The binder covers a patch of a thioredoxin domain-containing protein from Bacteroidales that takes in a cysteine-bearing loop, a neighboring loop with a tryptophan, an acidic helix and a helix presenting a phenylalanine. The binder is a 63-residue miniprotein with three helices. All structures and binding outcomes described here are predictions from modeled target–binder complexes, and none is measured.

Target sequence: MNKIVLTLALVFGMTACGNNTAKNSSGTEQQTAQSEKQDRVEVLYFHGKQRCATCMAIEKNAKEAVEAQFEAQLKNGALVFKTIDISKEENEAIADKYEVTWSSLFLVRYQSGKESAEDLTKYAFANARTAPDTFKQGLTEKINGLLD

Starting binder sequence: MRKYRREMREFYQVLRENPMLYEIVQETFDELFRMVEEDEPLTPNQERLVERMLRRFRREYKQ

In silico complex, binder last:
Amino acid sequence: MNKIVLTLALVFGMTACGNNTAKNSSGTEQQTAQSEKQDRVEVLYFHGKQRCATCMAIEKNAKEAVEAQFEAQLKNGALVFKTIDISKEENEAIADKYEVTWSSLFLVRYQSGKESAEDLTKYAFANARTAPDTFKQGLTEKINGLLD
Amino acid sequence: MRKYRREMREFYQVLRENPMLYEIVQETFDELFRMVEEDEPLTPNQERLVERMLRRFRREYKQ
Repeated sequence: MNKIVLTLALVFGMTACGNNTAKNSSGTEQQTAQSEKQDRVEVLYFHGKQRCATCMAIEKNAKEAVEAQFEAQLKNGALVFKTIDISKEENEAIADKYEVTWSSLFLVRYQSGKESAEDLTKYAFANARTAPDTFKQGLTEKINGLLD
Repeated sequence: MRKYRREMREFYQVLRENPMLYEIVQETFDELFRMVEEDEPLTPNQERLVERMLRRFRREYKQ
């Protein structure tokens, strides 16, 4: 299947190490530049300036799933949820890192100094508005797999 | 701005035929397309986004 998730798996193989040393994300080395990236999973939702209904549903339902299922991990930093407006100059570096062109949902894992990323954009747009429980379940399962 | 107009219009034609793709790109595309059509100056960040968008359009949709 050409739309396959296999293409997503190729993105998963990206080993861009520790690019979070970019000054603006870390002026805070406390969260990103302490000698080694802490192991964690990040849910990154990139969006544009004008908000569409499906785009807002992705954000809402992803946030709800994460908060309902991973409260402890959100509190201790093992899981991070971020929304990123790509129309803003301060977000140029992170959008460039993932080659984000338009609205995108990524799962990123940092583990033992290595980074992997999975692009869930098509999955999110297909499911988040019309089948929110399916979307939340699949997202939760993927996050659980990464947190292991 | 005029240097992007032809290709942004080509991408718009593809989007008219691909509603799911349009939903995905809409939040970024609509404002940039309006600005290009109206010859409104783009910021450096907006210009990078237009260039990246068109590069991805050429790679993925022009066959």

Each variant is made by editing the incumbent, the best binder so far, which at first is the starting design. Edited residues always belong to the binder.

Variant 1 carries I24M in helix 2, where the isoleucine rests against target W102 and F125. Predicted binding is improved, and this variant becomes the incumbent. M24 contacts target T121 and F125 and hydrogen-bonds through its backbone to target S103, while binder L21 takes up contact with W102. The longer, unbranched side chain probably lets the helix seat more closely.

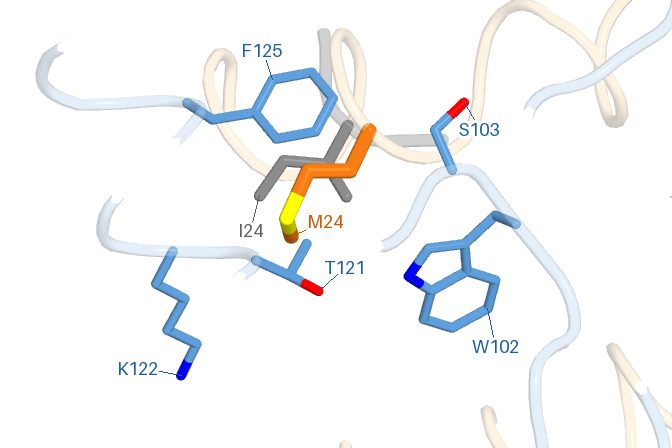
I24M with target W102, S103, T121 and F125; in close-ups the old side chain is gray, the new one orange and target residues blue. Dashes in these pictures mark polar contacts in a single prediction; only those that persist from model to model count as bonds in the text.

Variant 2 makes R48K in helix 3, replacing an arginine that forms salt bridges with target E89 and E92. The edit is expected to hurt. K48 pairs with target E92 and D96 instead, and binder N45 also loses its packing against E89. Since the charge is conserved, arginine's broader guanidinium group may better span this acidic surface.

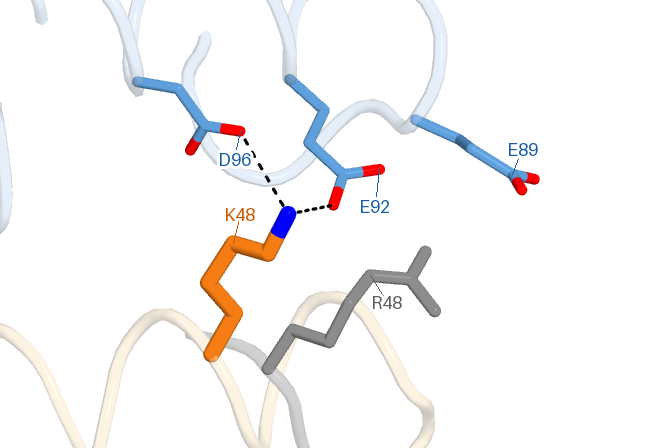
R48K with target E89, E92 and D96.

Variant 3 combines M24H/Q26R/E27D in helix 2. M24 meets target S103, T121 and F125, Q26 touches target C52, and E27 engages target G48, Q50, R51, C52, C55 and S103. The result is expected to be a much weaker binder. H24 keeps only F125, R26 still touches C52, and D27 loses R51, C52 and C55. Both sets of losses plausibly contribute.

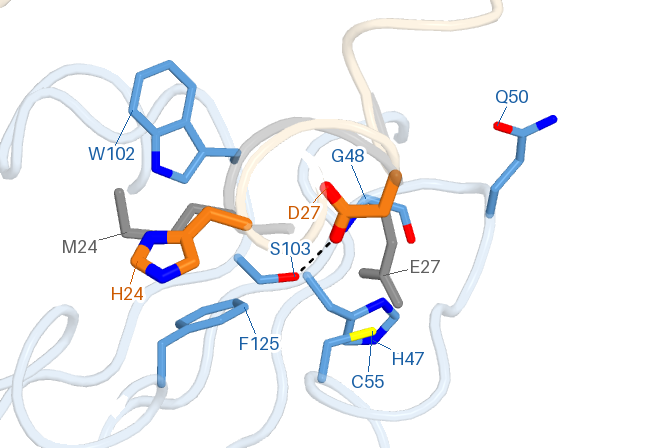
E27D and M24H with target G48, Q50, S103 and F125.

Variant 4 introduces M24L alone, at the methionine lying against target T121 and F125. Predicted binding is sharply reduced. L24 contacts target W102, S103 and F125 but lacks the T121 contact and the backbone hydrogen bonds. Leucine and isoleucine both trail methionine, suggesting that shape and reach matter beyond hydrophobicity.

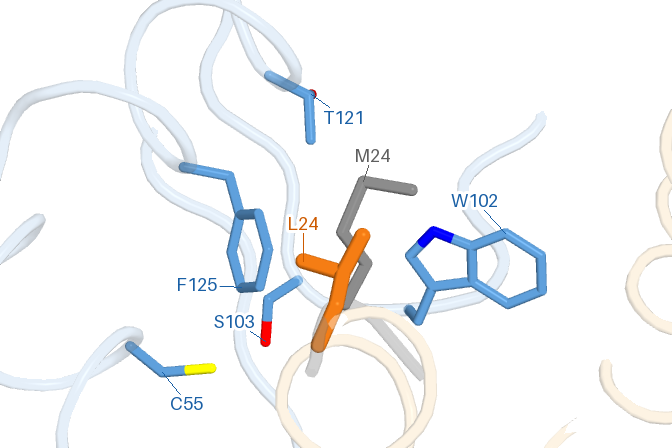
M24L with target W102, S103, T121 and F125.

Variant 5, M24H/N45R/L49K, changes that methionine and two helix 3 residues: N45, which bonds to the target S87 backbone and touches target E89, and L49, which contacts target T101. The set is predicted to destabilize the complex greatly. No reliable binding arrangement emerges, so contacts cannot explain the loss.

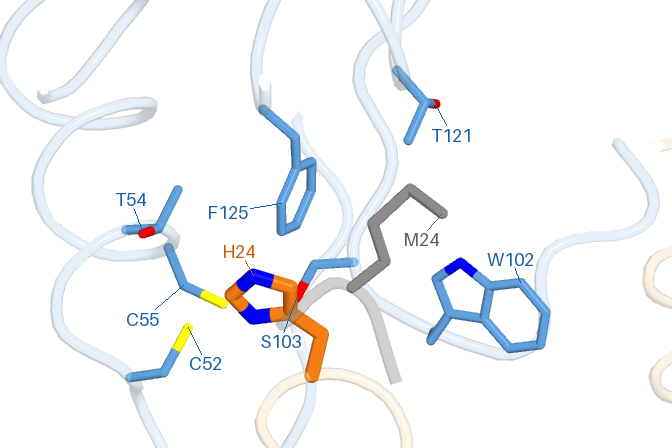
M24H with target W102, S103, T121 and F125.

Variant 6 isolates E27D. The glutamate hydrogen-bonds to the backbone of target G48 and C52 and forms a salt bridge with target R51. Predicted binding is reduced. D27 retains target G48, Q50 and S103 but gives up R51, C52 and C55. One methylene shorter, aspartate apparently cannot carry the same charge far enough into the cysteine loop.

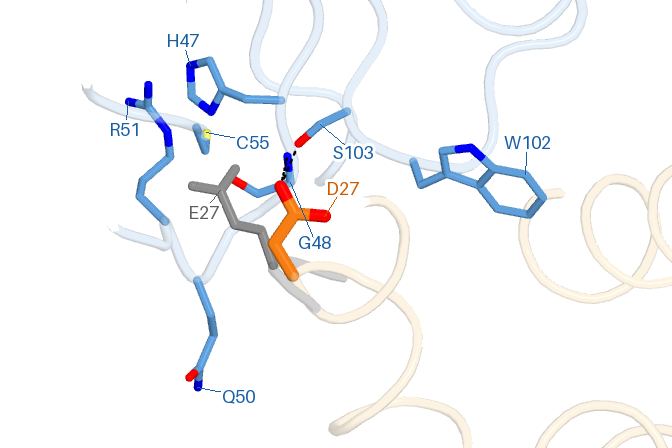
E27D with target G48, Q50, R51, C55 and S103.

In variant 7, E27D/L49M/R56S alters the loop-bound glutamate, the leucine on target T101, and an arginine that bonds to T101 and lies against target W102. These edits are expected to hurt considerably. D27 now touches only target Q50, M49 shifts to target I86, and S56 keeps W102 without the hydrogen bond. The loss exceeds that of E27D alone, implying an added cost from the helix 3 edits.

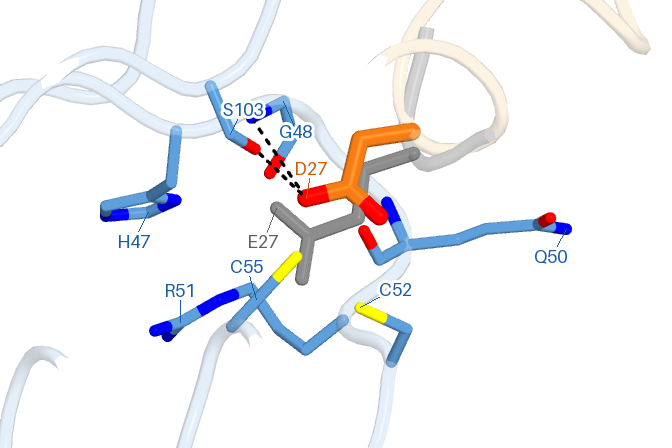
E27D with target G48, Q50, R51 and C52.

Variant 8 applies L49D/R52L/R56K to helix 3. L49 and R56 both contact target T101, while R52 pairs with target E92 and bonds to the target V100 backbone. A far weaker binder is expected. D49 has no lasting contact, L52 only grazes target D96 and T101, and K56 retains just target W102. Removing a positive charge and adding a negative one probably suits this acidic region poorly.

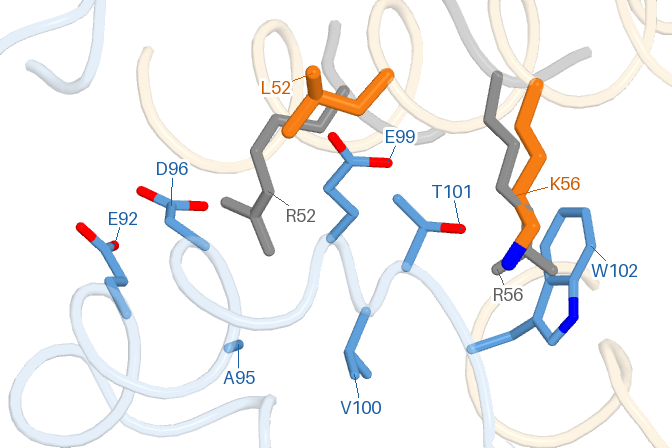
R56K and R52L with target E92, D96, V100, T101 and W102.

Variant 9 is E23S/E27H/R59Y. E23 engages target T54, F125 and R129, E27 occupies the cysteine loop, and R59 forms a salt bridge with target E99. Predicted binding is greatly reduced, and the binder cannot be placed with confidence. Loss of E27 is a plausible cause given variant 6, but is not isolated here.

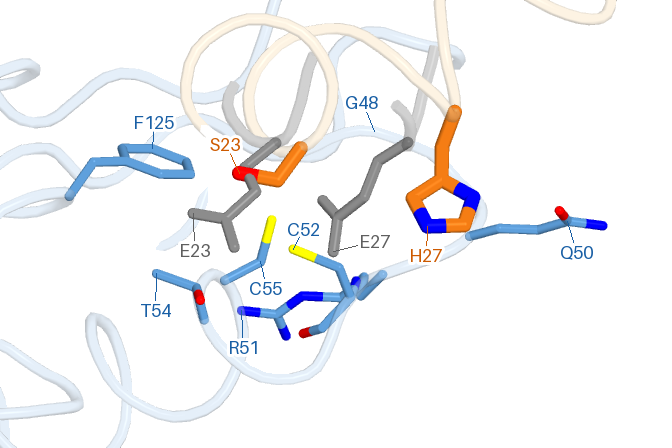
E27H and E23S with target R51, C52, T54 and F125.

Variant 10, M24H/L49S/R56F, replaces the methionine on target T121 and F125 and two residues contacting target T101. The combination is predicted to destabilize the complex severely. Its modeled geometry is too uncertain to assign contacts. Every variant containing M24H fares badly, although that edit never appears alone.

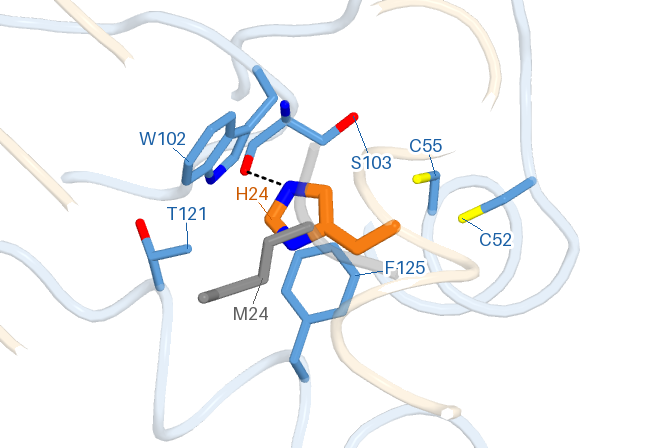
M24H with target C52, C55, S103, T121 and F125.

Variant 11 brings E23F/R52K/R59E to residues that form salt bridges with target R129, E92 and E99, respectively. Predicted binding is essentially unchanged, and the I24M design remains the incumbent. F23 keeps only target F125, K52 pairs with target D96, and E59 has no stable partner. The original salt bridges seem replaceable, though gains and losses could be cancelling.

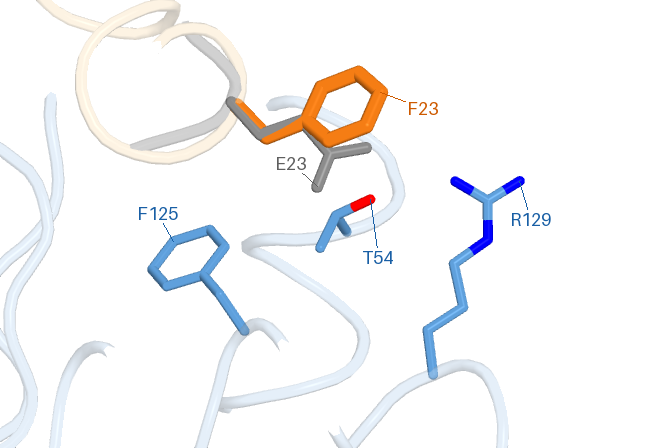
E23F with target T54, F125 and R129.

Variant 12 carries Y12L/V25I/Q26R. Y12, in helix 1, has no persistent target contact, whereas V25 touches target W102 and Q26 touches target C52. The edits are expected to hurt substantially. L12 stays off the target, I25 keeps W102, and R26 only brushes C52. Binder E23, M24 and E27 each lose a polar interaction, so the larger side chains or altered internal packing may displace helix 2.

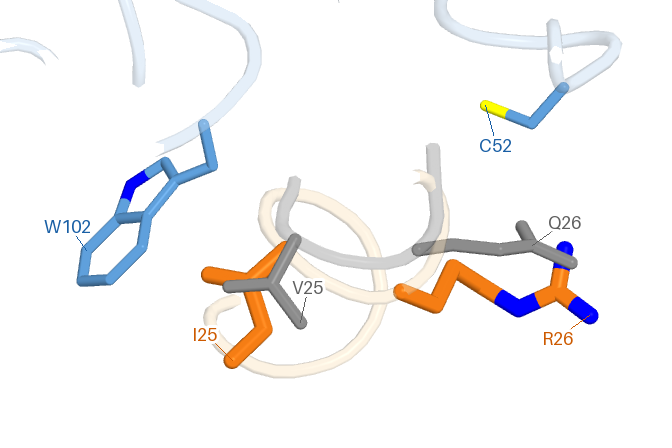
V25I and Q26R with target C52 and W102.

Variant 13, E27Q/T28I/R48N, changes the glutamate in the cysteine loop, a threonine against target I86, and the arginine bridging target E89 and E92. It is expected to be a much weaker binder. I28 adds contact with target G48 and W102, but Q27 loses target R51, C52 and C55, and N48 only hydrogen-bonds to E92. Neutralizing both charged residues likely outweighs the extra packing.

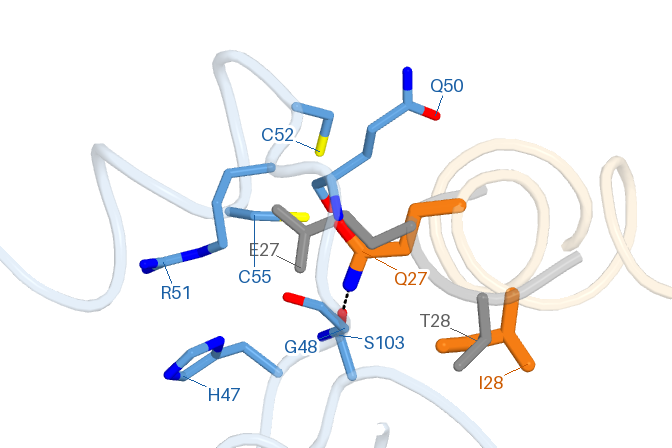
E27Q and T28I with target G48, Q50, R51, C52 and S103.

Variant 14 makes Y61G near the end of helix 3, where the tyrosine only skims target W102. Predicted binding is markedly reduced. G61 makes no steady contact, and binder L21 and L49 lose target W102 and T101, respectively. So slight an original contact hardly explains the drop; glycine may loosen the helix or remove packing within the binder.

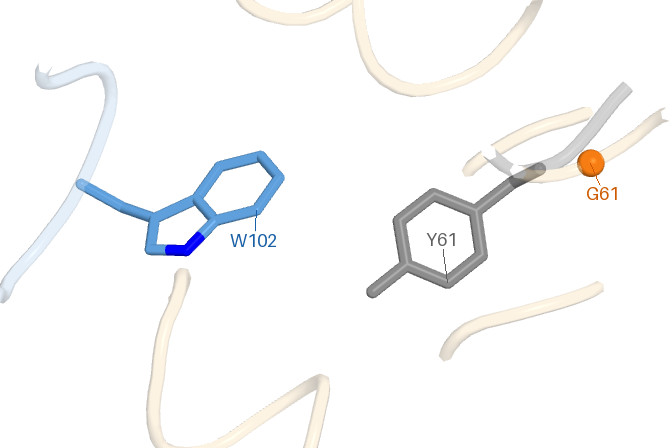
Y61G with target W102.

Variant 15 combines N45V/L49A/R59Q. N45 contacts target S87 and E89, L49 rests on target T101, and R59 pairs with target E99. The edits are predicted to stabilize the complex, and all three join I24M in the incumbent. V45 lies against E89, A49 and Q59 have no lasting target contacts, and binder M20 gains target A126. The contacts, mostly losses, do not account for the improvement.

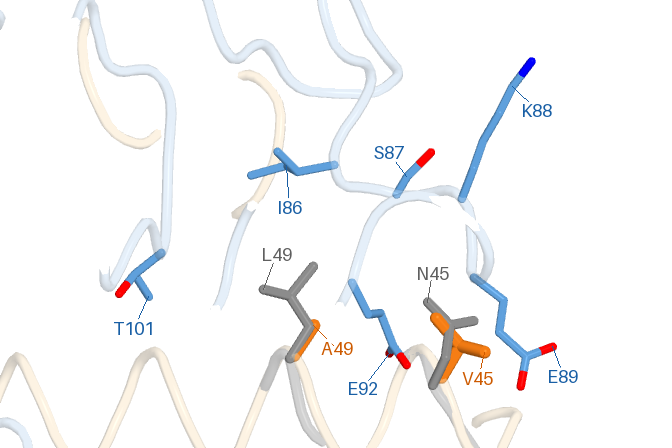
N45V and L49A with target I86, S87, E89 and T101.

Variant 16 introduces Q13E/M20F/V45H. Q13 has no regular target partner, M20 in helix 2 touches target F125 and A126, and V45 touches target E89. A stronger binder is expected, and it becomes the incumbent. E13 remains off the interface, while F20 extends to target K122. H45 bonds to target E92 and the backbone of target I86 and S87, and nestles against target K88 and E89. Broader aromatic packing and new hydrogen bonds could both contribute.

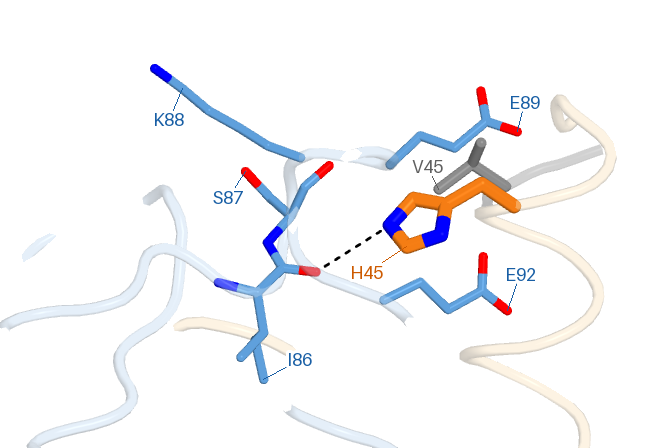
V45H with target I86, S87, K88, E89 and E92.

Variant 17 makes Q26S, at the glutamine lying against target C52. Predicted binding is about the same, and the edit is not carried forward. S26 scarcely reaches C52, suggesting that this contact contributes little.

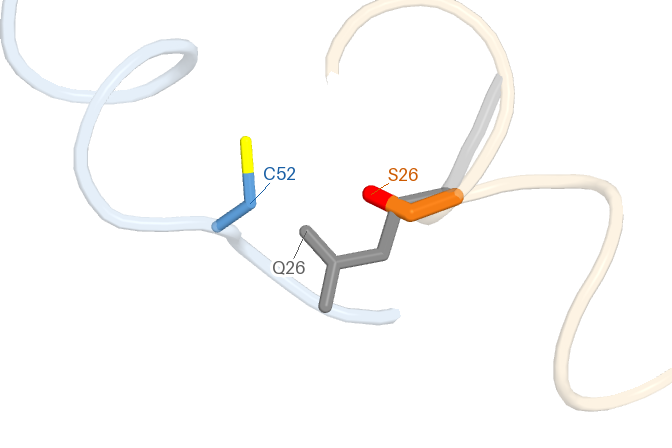
Q26S with target C52.

Variant 18 is F11N/F20N/E27Q. F11 in helix 1 contacts target W102, F20 covers target K122, F125 and A126, and E27 sits in the cysteine loop. The set is expected to hurt badly, and no dependable docked structure results. Losing two aromatic groups and the carboxylate plausibly weakens several parts of the interface at once.

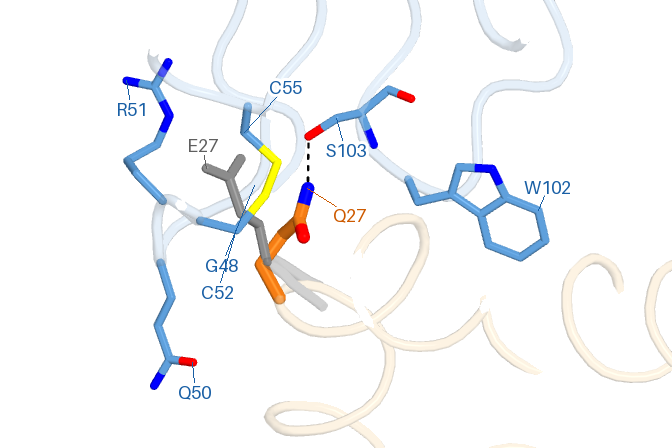
E27Q with target G48, Q50, R51, C52 and C55.

Variant 19 applies R48P/M53I/R56A to helix 3. R48 bridges target E89 and E92, M53 touches target T101 and W102, and R56 also meets W102. The edits are predicted to destabilize the complex strongly. P48 has no stable contact, I53 keeps only T101, and A56 still touches W102. Lost salt bridges and distortion of the helix by proline are both likely factors.

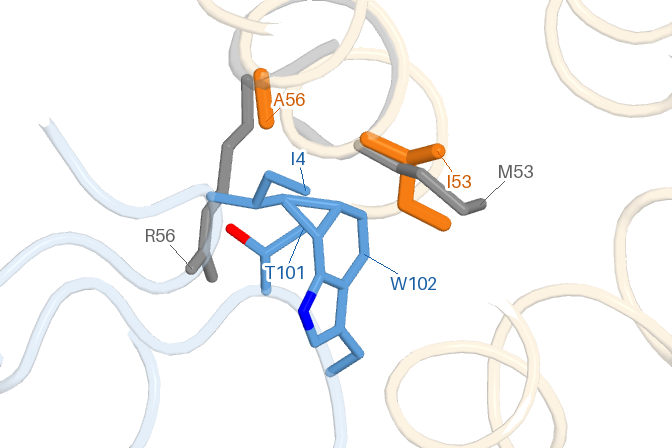
M53I and R56A with target T101 and W102.

The best design is variant 16, which differs from the start by Q13E/M20F/I24M/N45H/L49A/R59Q. Its predicted binding is greatly improved over the starting design, and its interface is modeled with confidence.

Final binder sequence: MRKYRREMREFYEVLRENPFLYEMVQETFDELFRMVEEDEPLTPHQERAVERMLRRFRQEYKQ

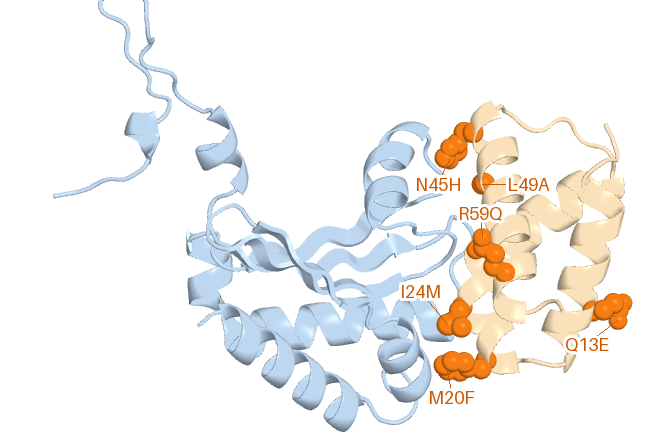
The final complex, with the target pale blue, the binder pale orange and side chains that differ from the start as orange spheres.

Against this target, the predictions favor a glutamate at binder position 27, long enough to reach target R51 and the cysteine loop backbone, and a flexible methionine at 24 against target T121 and F125. They also favor arginine at 48, facing target E89 and E92. Single edits support each of these choices. With support only from combined edits, they favor phenylalanine at 20 beside target F125, histidine at 45 along target I86 to E92, and a positive residue at 52 near target D96. Binder F11, V25, M53, R56 and Y61 surround target W102 in the best design, whereas 49 can be small and 59 needs no salt bridge.

The predictions disfavor branched side chains at binder position 24, a shorter acid at 27, lysine at 48 and glycine at 61. Combinations that remove the charge at 27, put arginine at 26, or bring proline or added negative charge to positions 48 and 49 are also expected to weaken binding.